Q: The target is the TrpR-like protein YerC/YecD from Eubacteriales.

Target sequence: MTKQPDERKALLFSAVLSLKTPEECENFFCDLCTKTELREMTKRLWAAKLILEGKKYSEIVEETGLSTATITRVNGSLRDGSEGYMTVLSRILKNTEEGK

Starting minibinder: SEEEESEEEREERLRNEEYIAGQARLQAKFLARSGASPEAVEEVLSYARRYPGDPEAFAAFVRKVLRREAEAAQ

In silico complex, binder last:
Amino acid sequence: MTKQPDERKALLFSAVLSLKTPEECENFFCDLCTKTELREMTKRLWAAKLILEGKKYSEIVEETGLSTATITRVNGSLRDGSEGYMTVLSRILKNTEEGK
Amino acid sequence: SEEEESEEEREERLRNEEYIAGQARLQAKFLARSGASPEAVEEVLSYARRYPGDPEAFAAFVRKVLRREAEAAQ
């Protein structure tokens, strides 16, 4: 593979890490992604959340509209993937918001 | 009297057992990383070992543990 894809990836990650507010996130991702692309990303992350919450696949299909094949892939990533979902979701879903 | 397990039933049982074992490790990891008690982590792992044949029962047990841990953290 060429070195350019690695540099492009590094720029993307730096951009994501610079975002400070939900408004900045929305503006950046809406500029970067089509509506369809963003919707699919949000659905997959939501499915990962529901899996961690112990929901049945039928409930996840109903809430997200994703195929069972896609949900199975998300589950595989949670179990044996790069730890991306687990790392982010364990931080976001832990008890840091209970003060509200 | 009990019937012998058919090959199809054996394959399904093994699939369920493997699925539950994997989900137990995933849930245990999530509980540990999100700050749940060590007891909750062991409960999920122990449940999966004790009752390895029923994915719906496992899922219901996990939801019960998650709810209890969320309430304790309020």

Every structure here, like every gain, loss or unchanged result, is computed rather than measured.

What does the first step, Lys29Tyr/Phe30Asp, do to the binder?

A: It brings a large predicted loss, so the starting design remains the baseline. In the binder's first helix, Lys29 forms a salt bridge with target Glu83, and Phe30 rests against target Leu52, Met86, Ser90 and Leu93. The variant cannot be placed reliably. A carboxylate probably suits that greasy patch poorly, though losing the lysine's charge may also matter.

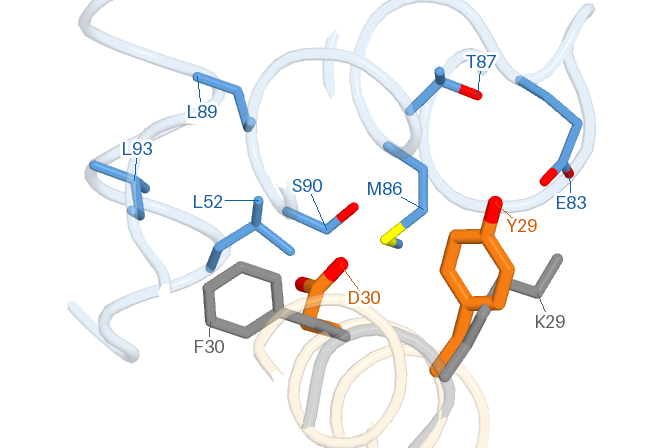
Lys29Tyr/Phe30Asp is overlaid on the earlier pose near target Leu52, Glu83 and Met86, with old side chains gray, new ones orange and target residues blue. The close-ups each come from a single predicted structure, whose polar contacts are dashed; the text counts only contacts that most of the models share.

Q: What about Ser34Leu/Gln74Glu?

A: The ranking is essentially unchanged, and the baseline stays. Ser34 only grazes the target, whereas Leu34 reaches target Lys94, but binder Gln27 stops packing against target Leu52. Position 74, at the binder's tail, makes no lasting contact either way.

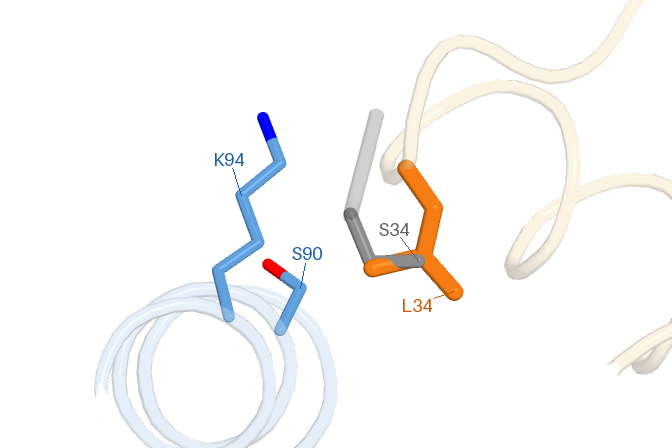
Ser34Leu is shown beside target Ser90 and Lys94.

Q: How does Gln27His/Ala59Ser fare?

A: It ranks better and becomes the baseline. His27 stays against target Leu52 but gives up glutamine's hydrogen bonds to the backbone there. In the binder's third helix, Ser59 adds a hydroxyl and bonds to the backbone of target Gly54, which alanine only brushes. Binder Arg63 also gains a salt bridge to target Glu59. These polar links may explain the gain, but neither edit is tested alone.

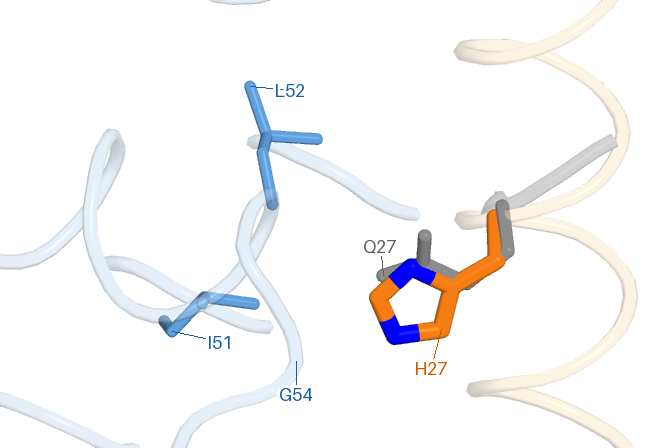
Gln27His is shown with target Ile51, Leu52 and Gly54.

Q: And Glu56Ala/Leu66Ala?

A: That is a predicted loss, and both edits are dropped. Glu56 has a salt bridge with target Lys56, and Leu66 leans on target Glu53. Ala56 loses contact and Ala66 hardly reaches, suggesting that the shorter side chains loosen the third helix's hold.

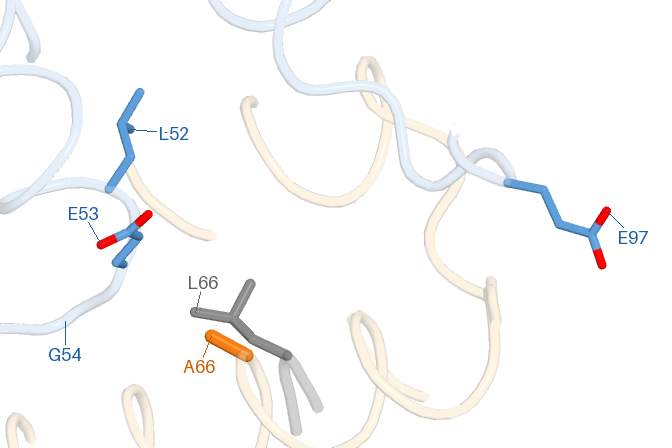
Leu66Ala appears near target Leu52, Glu53 and Gly54.

Q: What happens with Glu4Gly/Leu26Ile?

A: A predicted gain makes this the new baseline. Position 4 lies in a loop with no stable target contact. Ile26 keeps leucine's packing against target Leu78 and Arg79 but loses Ile51. Around it, binder Tyr19 meets target Tyr57, binder Arg25 pairs with target Asp80, and binder Lys29 bonds to the backbone of target Leu78. Isoleucine branches closer to the backbone and may seat the helix differently, although a contribution from Gly4 cannot be excluded.

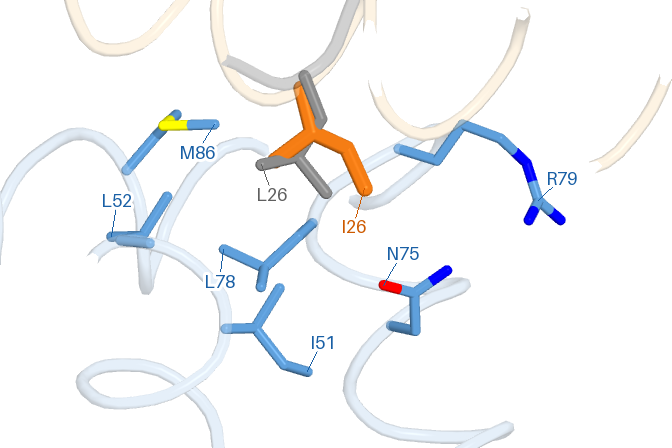
Leu26Ile is drawn among target Ile51, Leu78 and Arg79.

Q: Where does Ile26Leu/Arg63Tyr land?

A: It ranks worse and is set aside. Leu26 still touches target Leu78 and Arg79, but the neighboring contacts gained in the previous step disappear, while others form, including a salt bridge from binder Glu18 to target Arg79. Tyr63 lies against target Gly54 and Lys55 without arginine's hydrogen bond to the Gly54 backbone. Either edit could be responsible.

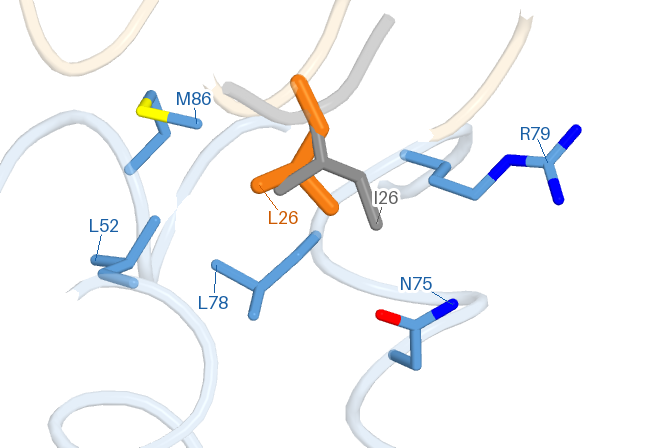
Ile26Leu is shown with target Leu52, Leu78 and Arg79.

Q: What comes of Ser59Pro/Arg63Val?

A: The result is a predicted loss, leaving the baseline in place. Both original residues hydrogen-bond to the backbone of target Gly54, and neither new side chain can. Val63 still packs there, while Pro59 makes only glancing contact. Proline may also distort the third helix.

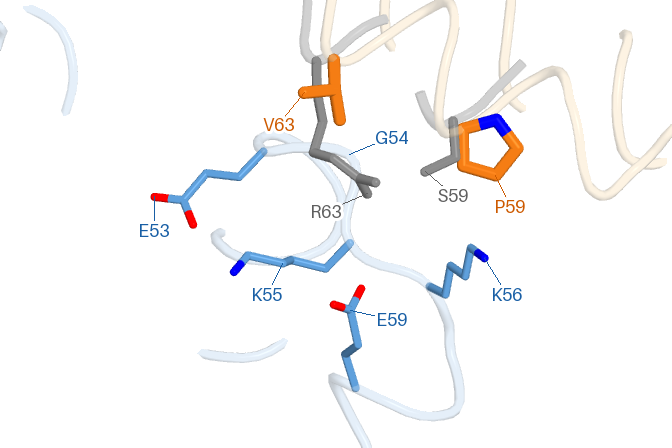
Ser59Pro/Arg63Val is drawn beside target Gly54, Lys55 and Lys56.

Q: How about Gln23Asn/Arg63Trp?

A: It ranks far worse and is discarded. Asn23 preserves the first helix's hydrogen bond to target Asn75. Trp63, however, loses the bond and packing at target Gly54 and merely skims Glu53. The binder shifts, and its Leu66 leaves target Glu53. Poor accommodation of the bulky ring is a plausible cause, though shortening residue 23 may contribute.

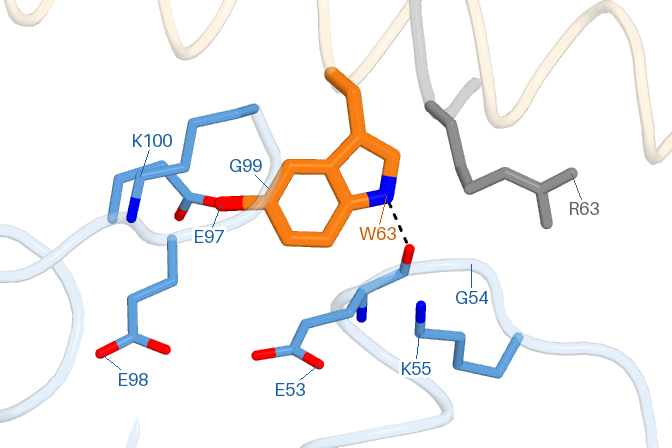
Arg63Trp appears with target Glu53, Gly54 and Lys55.

Q: What does Lys29Met/Leu66Thr do?

A: It gives a predicted loss, so neither edit stays. Methionine packs against target Arg79 and Met86, but cannot reproduce lysine's salt bridge to target Glu83 or its bonds to the target backbone at Leu78 and Arg79. The smaller Thr66 loses contact with target Glu53. Both charge and reach may matter here.

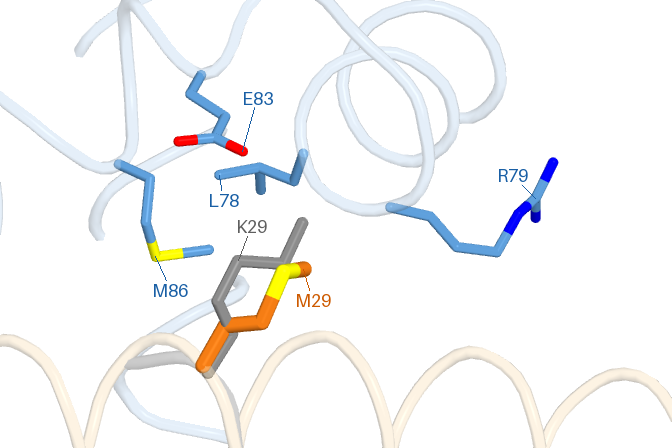
Lys29Met is shown among target Leu78, Arg79, Glu83 and Met86.

Q: And Phe30Leu/Leu66Ala?

A: The predicted loss is large, and the baseline holds. The edits remove the ring lying on the target's Leu52 and Met86 patch and trim the side chain touching target Glu53. No dependable pose emerges, so the new contacts are unknown, but thinning the packing on both helices is a reasonable explanation.

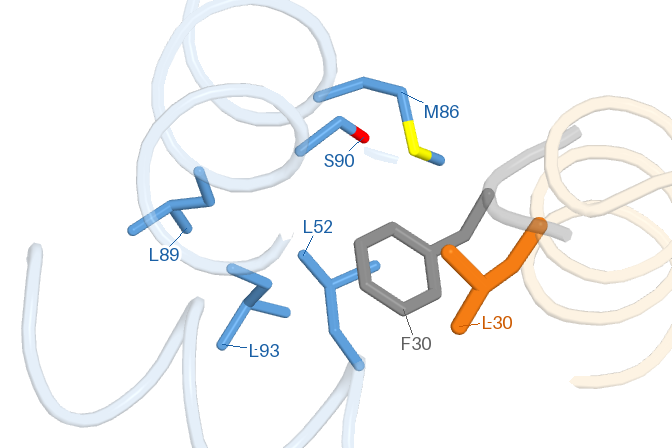
Phe30Leu is drawn with target Leu52, Met86, Ser90 and Leu93.

Q: How does Gly22Glu/Ile26Leu compare?

A: It ranks far worse and is not kept. Glu22 makes a salt bridge with target Arg79, which glycine scarcely contacts, while Leu26 trades target Arg79 for Leu52 and Met86. Meanwhile, binder Arg25 loses target Asp80, and binder Lys29 loses its bonds to the target backbone. An attractive new charge pair apparently need not compensate for disturbing its surroundings.

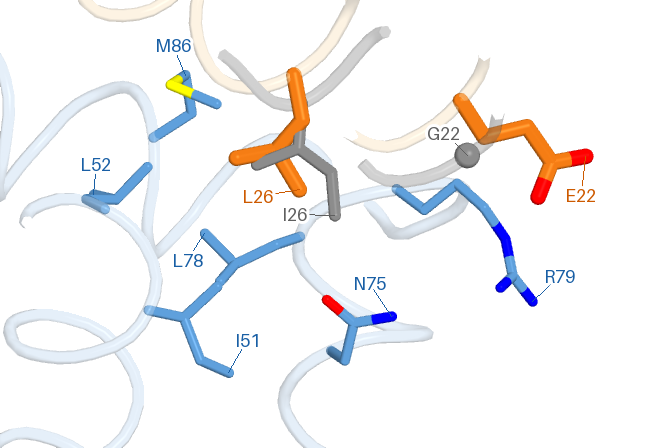
Gly22Glu/Ile26Leu appears near target Leu52, Leu78, Arg79 and Met86.

Q: What is the effect of His27Lys/Arg33Trp?

A: A large predicted loss rules it out. Lys27 retains packing on target Leu52 and adds a bond to the backbone of target Ile51. Trp33, further along the first helix, covers target Glu83, Met86 and Thr87 but lacks arginine's salt bridge to Glu83 and hydrogen bond to Thr87. Covering those polar groups without pairing them may be costly, though the edits' effects are not separated.

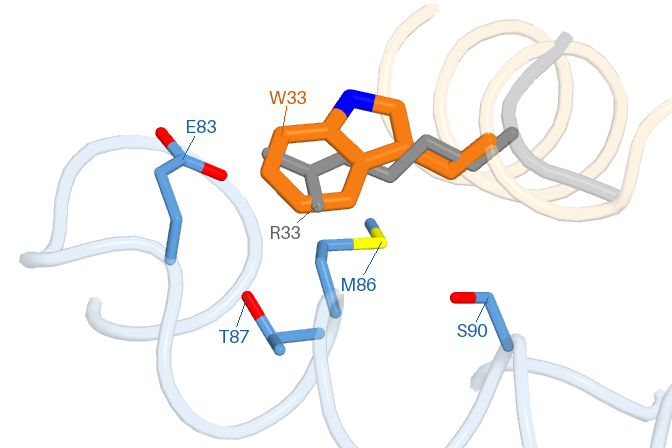
Arg33Trp is shown against target Glu83, Met86 and Thr87.

Q: What about Gly22Tyr/Gln23Leu/Lys29Leu/Glu56Met?

A: This ranks far worse, so the baseline is unchanged. It puts a large ring where glycine sits near target Arg79 and removes the polar partners of target Asn75, Glu83 and Lys56. Hydrophobic side chains cannot supply those pairings, but without a trustworthy pose the cause remains uncertain.

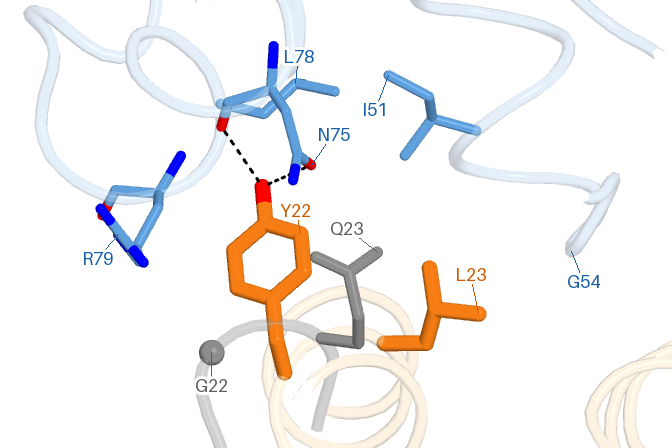
Gly22Tyr/Gln23Leu is drawn near target Asn75, Leu78 and Arg79.

Q: How does Ser34Ile/Glu56Asp turn out?

A: It is a predicted gain, and both edits carry forward. Ile34 packs against target Ser90 and Lys94, which serine hardly reaches. Asp56, though shorter, keeps the packing and salt bridge with target Lys56. Binder Lys29 loses its bonds to the target backbone, so those seem dispensable. The added packing may help, but Leu34 earlier brings no gain, so either shape matters or Asp56 contributes.

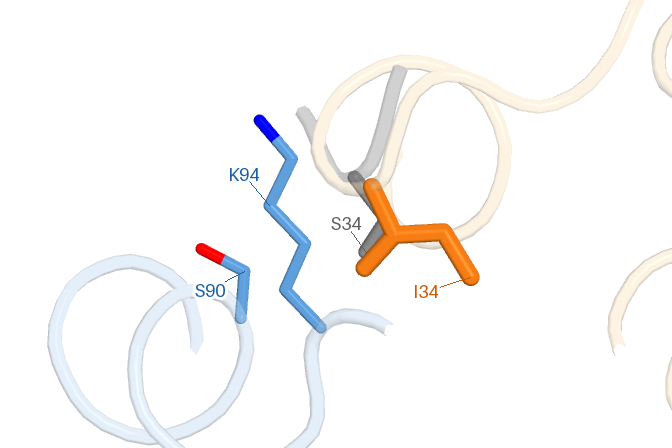
Ser34Ile appears beside target Ser90 and Lys94.

Q: And Phe30Leu/Arg33Phe?

A: The design ranks far worse and is dropped. Leu30 retains target Leu52 and Met86 but loses Ser90 and Leu93. Phe33 touches target Met86 and Thr87 without arginine's salt bridge or hydrogen bond, and binder Ile34 loses its packing. Bonds from binder His27 and Lys29 to the target backbone appear, but seemingly cannot make up the difference.

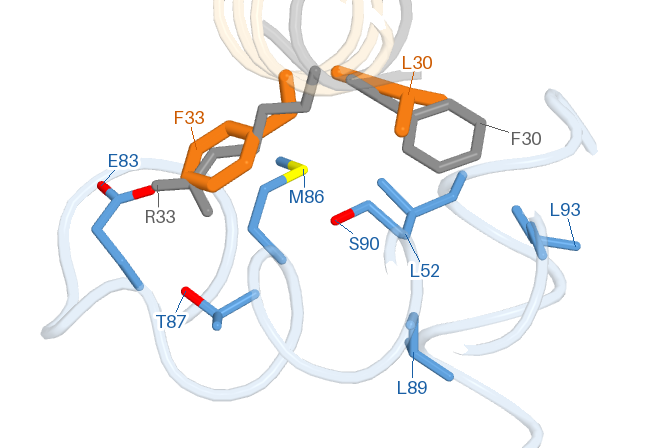
Phe30Leu/Arg33Phe is shown with target Leu52, Glu83, Met86 and Ser90.

Q: What does Ile20Val/Phe30Tyr/Ala60Asp/Arg63Gln do?

A: It ranks better and becomes the baseline. Position 20 has no lasting contact before or after. Tyr30 keeps a ring on target Leu52, Met86 and Ser90, though not Leu93. Asp60 adds a salt bridge to target Lys56 where alanine offers no contact. Gln63 gives up arginine's contacts with target Lys55 and Glu59 but hydrogen-bonds to the backbone of target Gly54, as binder Ser59 exchanges that role for packing on target Lys56. Binder His27 also bonds to the backbone of target Leu52. The new charge pair may help, but no single edit can take the credit.

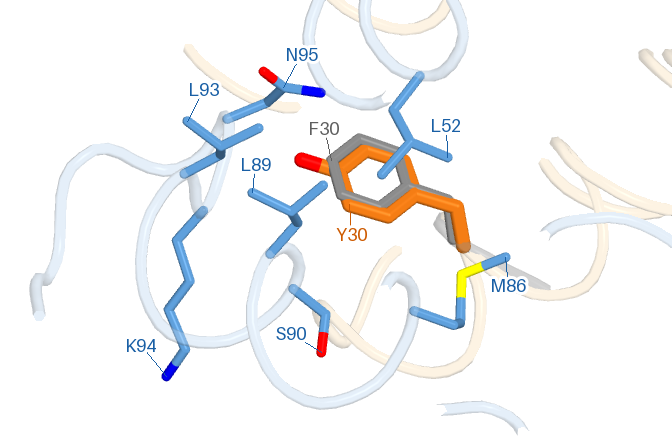
Phe30Tyr is drawn among target Leu52, Met86, Ser90 and Leu93.

Q: Which design is best overall?

A: This last baseline, which ranks far better than the start and has a confidently predicted interface. It carries Glu4Gly/Ile20Val/Leu26Ile/Gln27His/Phe30Tyr/Ser34Ile/Glu56Asp/Ala59Ser/Ala60Asp/Arg63Gln.

Its sequence: SEEGESEEEREERLRNEEYVAGQARIHAKYLARIGASPEAVEEVLSYARRYPGDPDAFSDFVQKVLRREAEAAQ

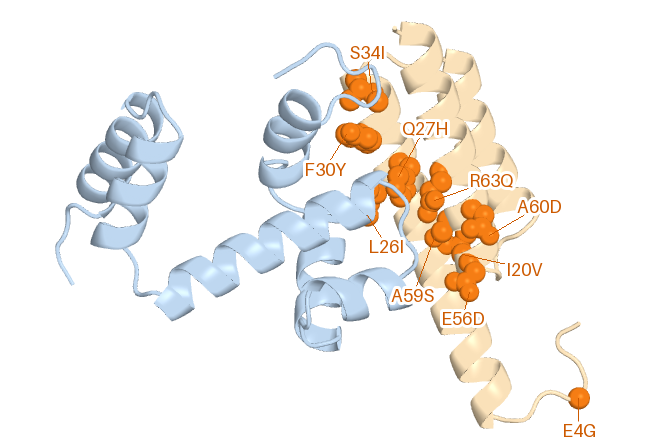
The whole final complex shows the target in pale blue and the binder in pale orange, with side chains that differ from the start as orange spheres.

Q: What does this target want from a binder?

A: On the binder's first helix, the predictions favor an aromatic ring at 30 against target Leu52 and Met86, flanked by isoleucines at 26 and 34. Polar partners surround that core: binder Gln23 for target Asn75, His27 for the target backbone, and positively charged Lys29 and Arg33 for target Glu83.

On the third helix, they favor acidic residues at 56 and 60 around target Lys56, serine at 59, a flexible hydrogen-bond donor at 63 for target Gly54, and leucine at 66 to reach target Glu53.

They disfavor losing the ring at 30, shrinking 66, enlarging Gly22, or placing hydrophobic or aromatic side chains at 29, 33 or 63. Because the edits come in groups, each preference is an inference, but together they favor added packing that preserves the charge pairs with target Glu83 and Lys56.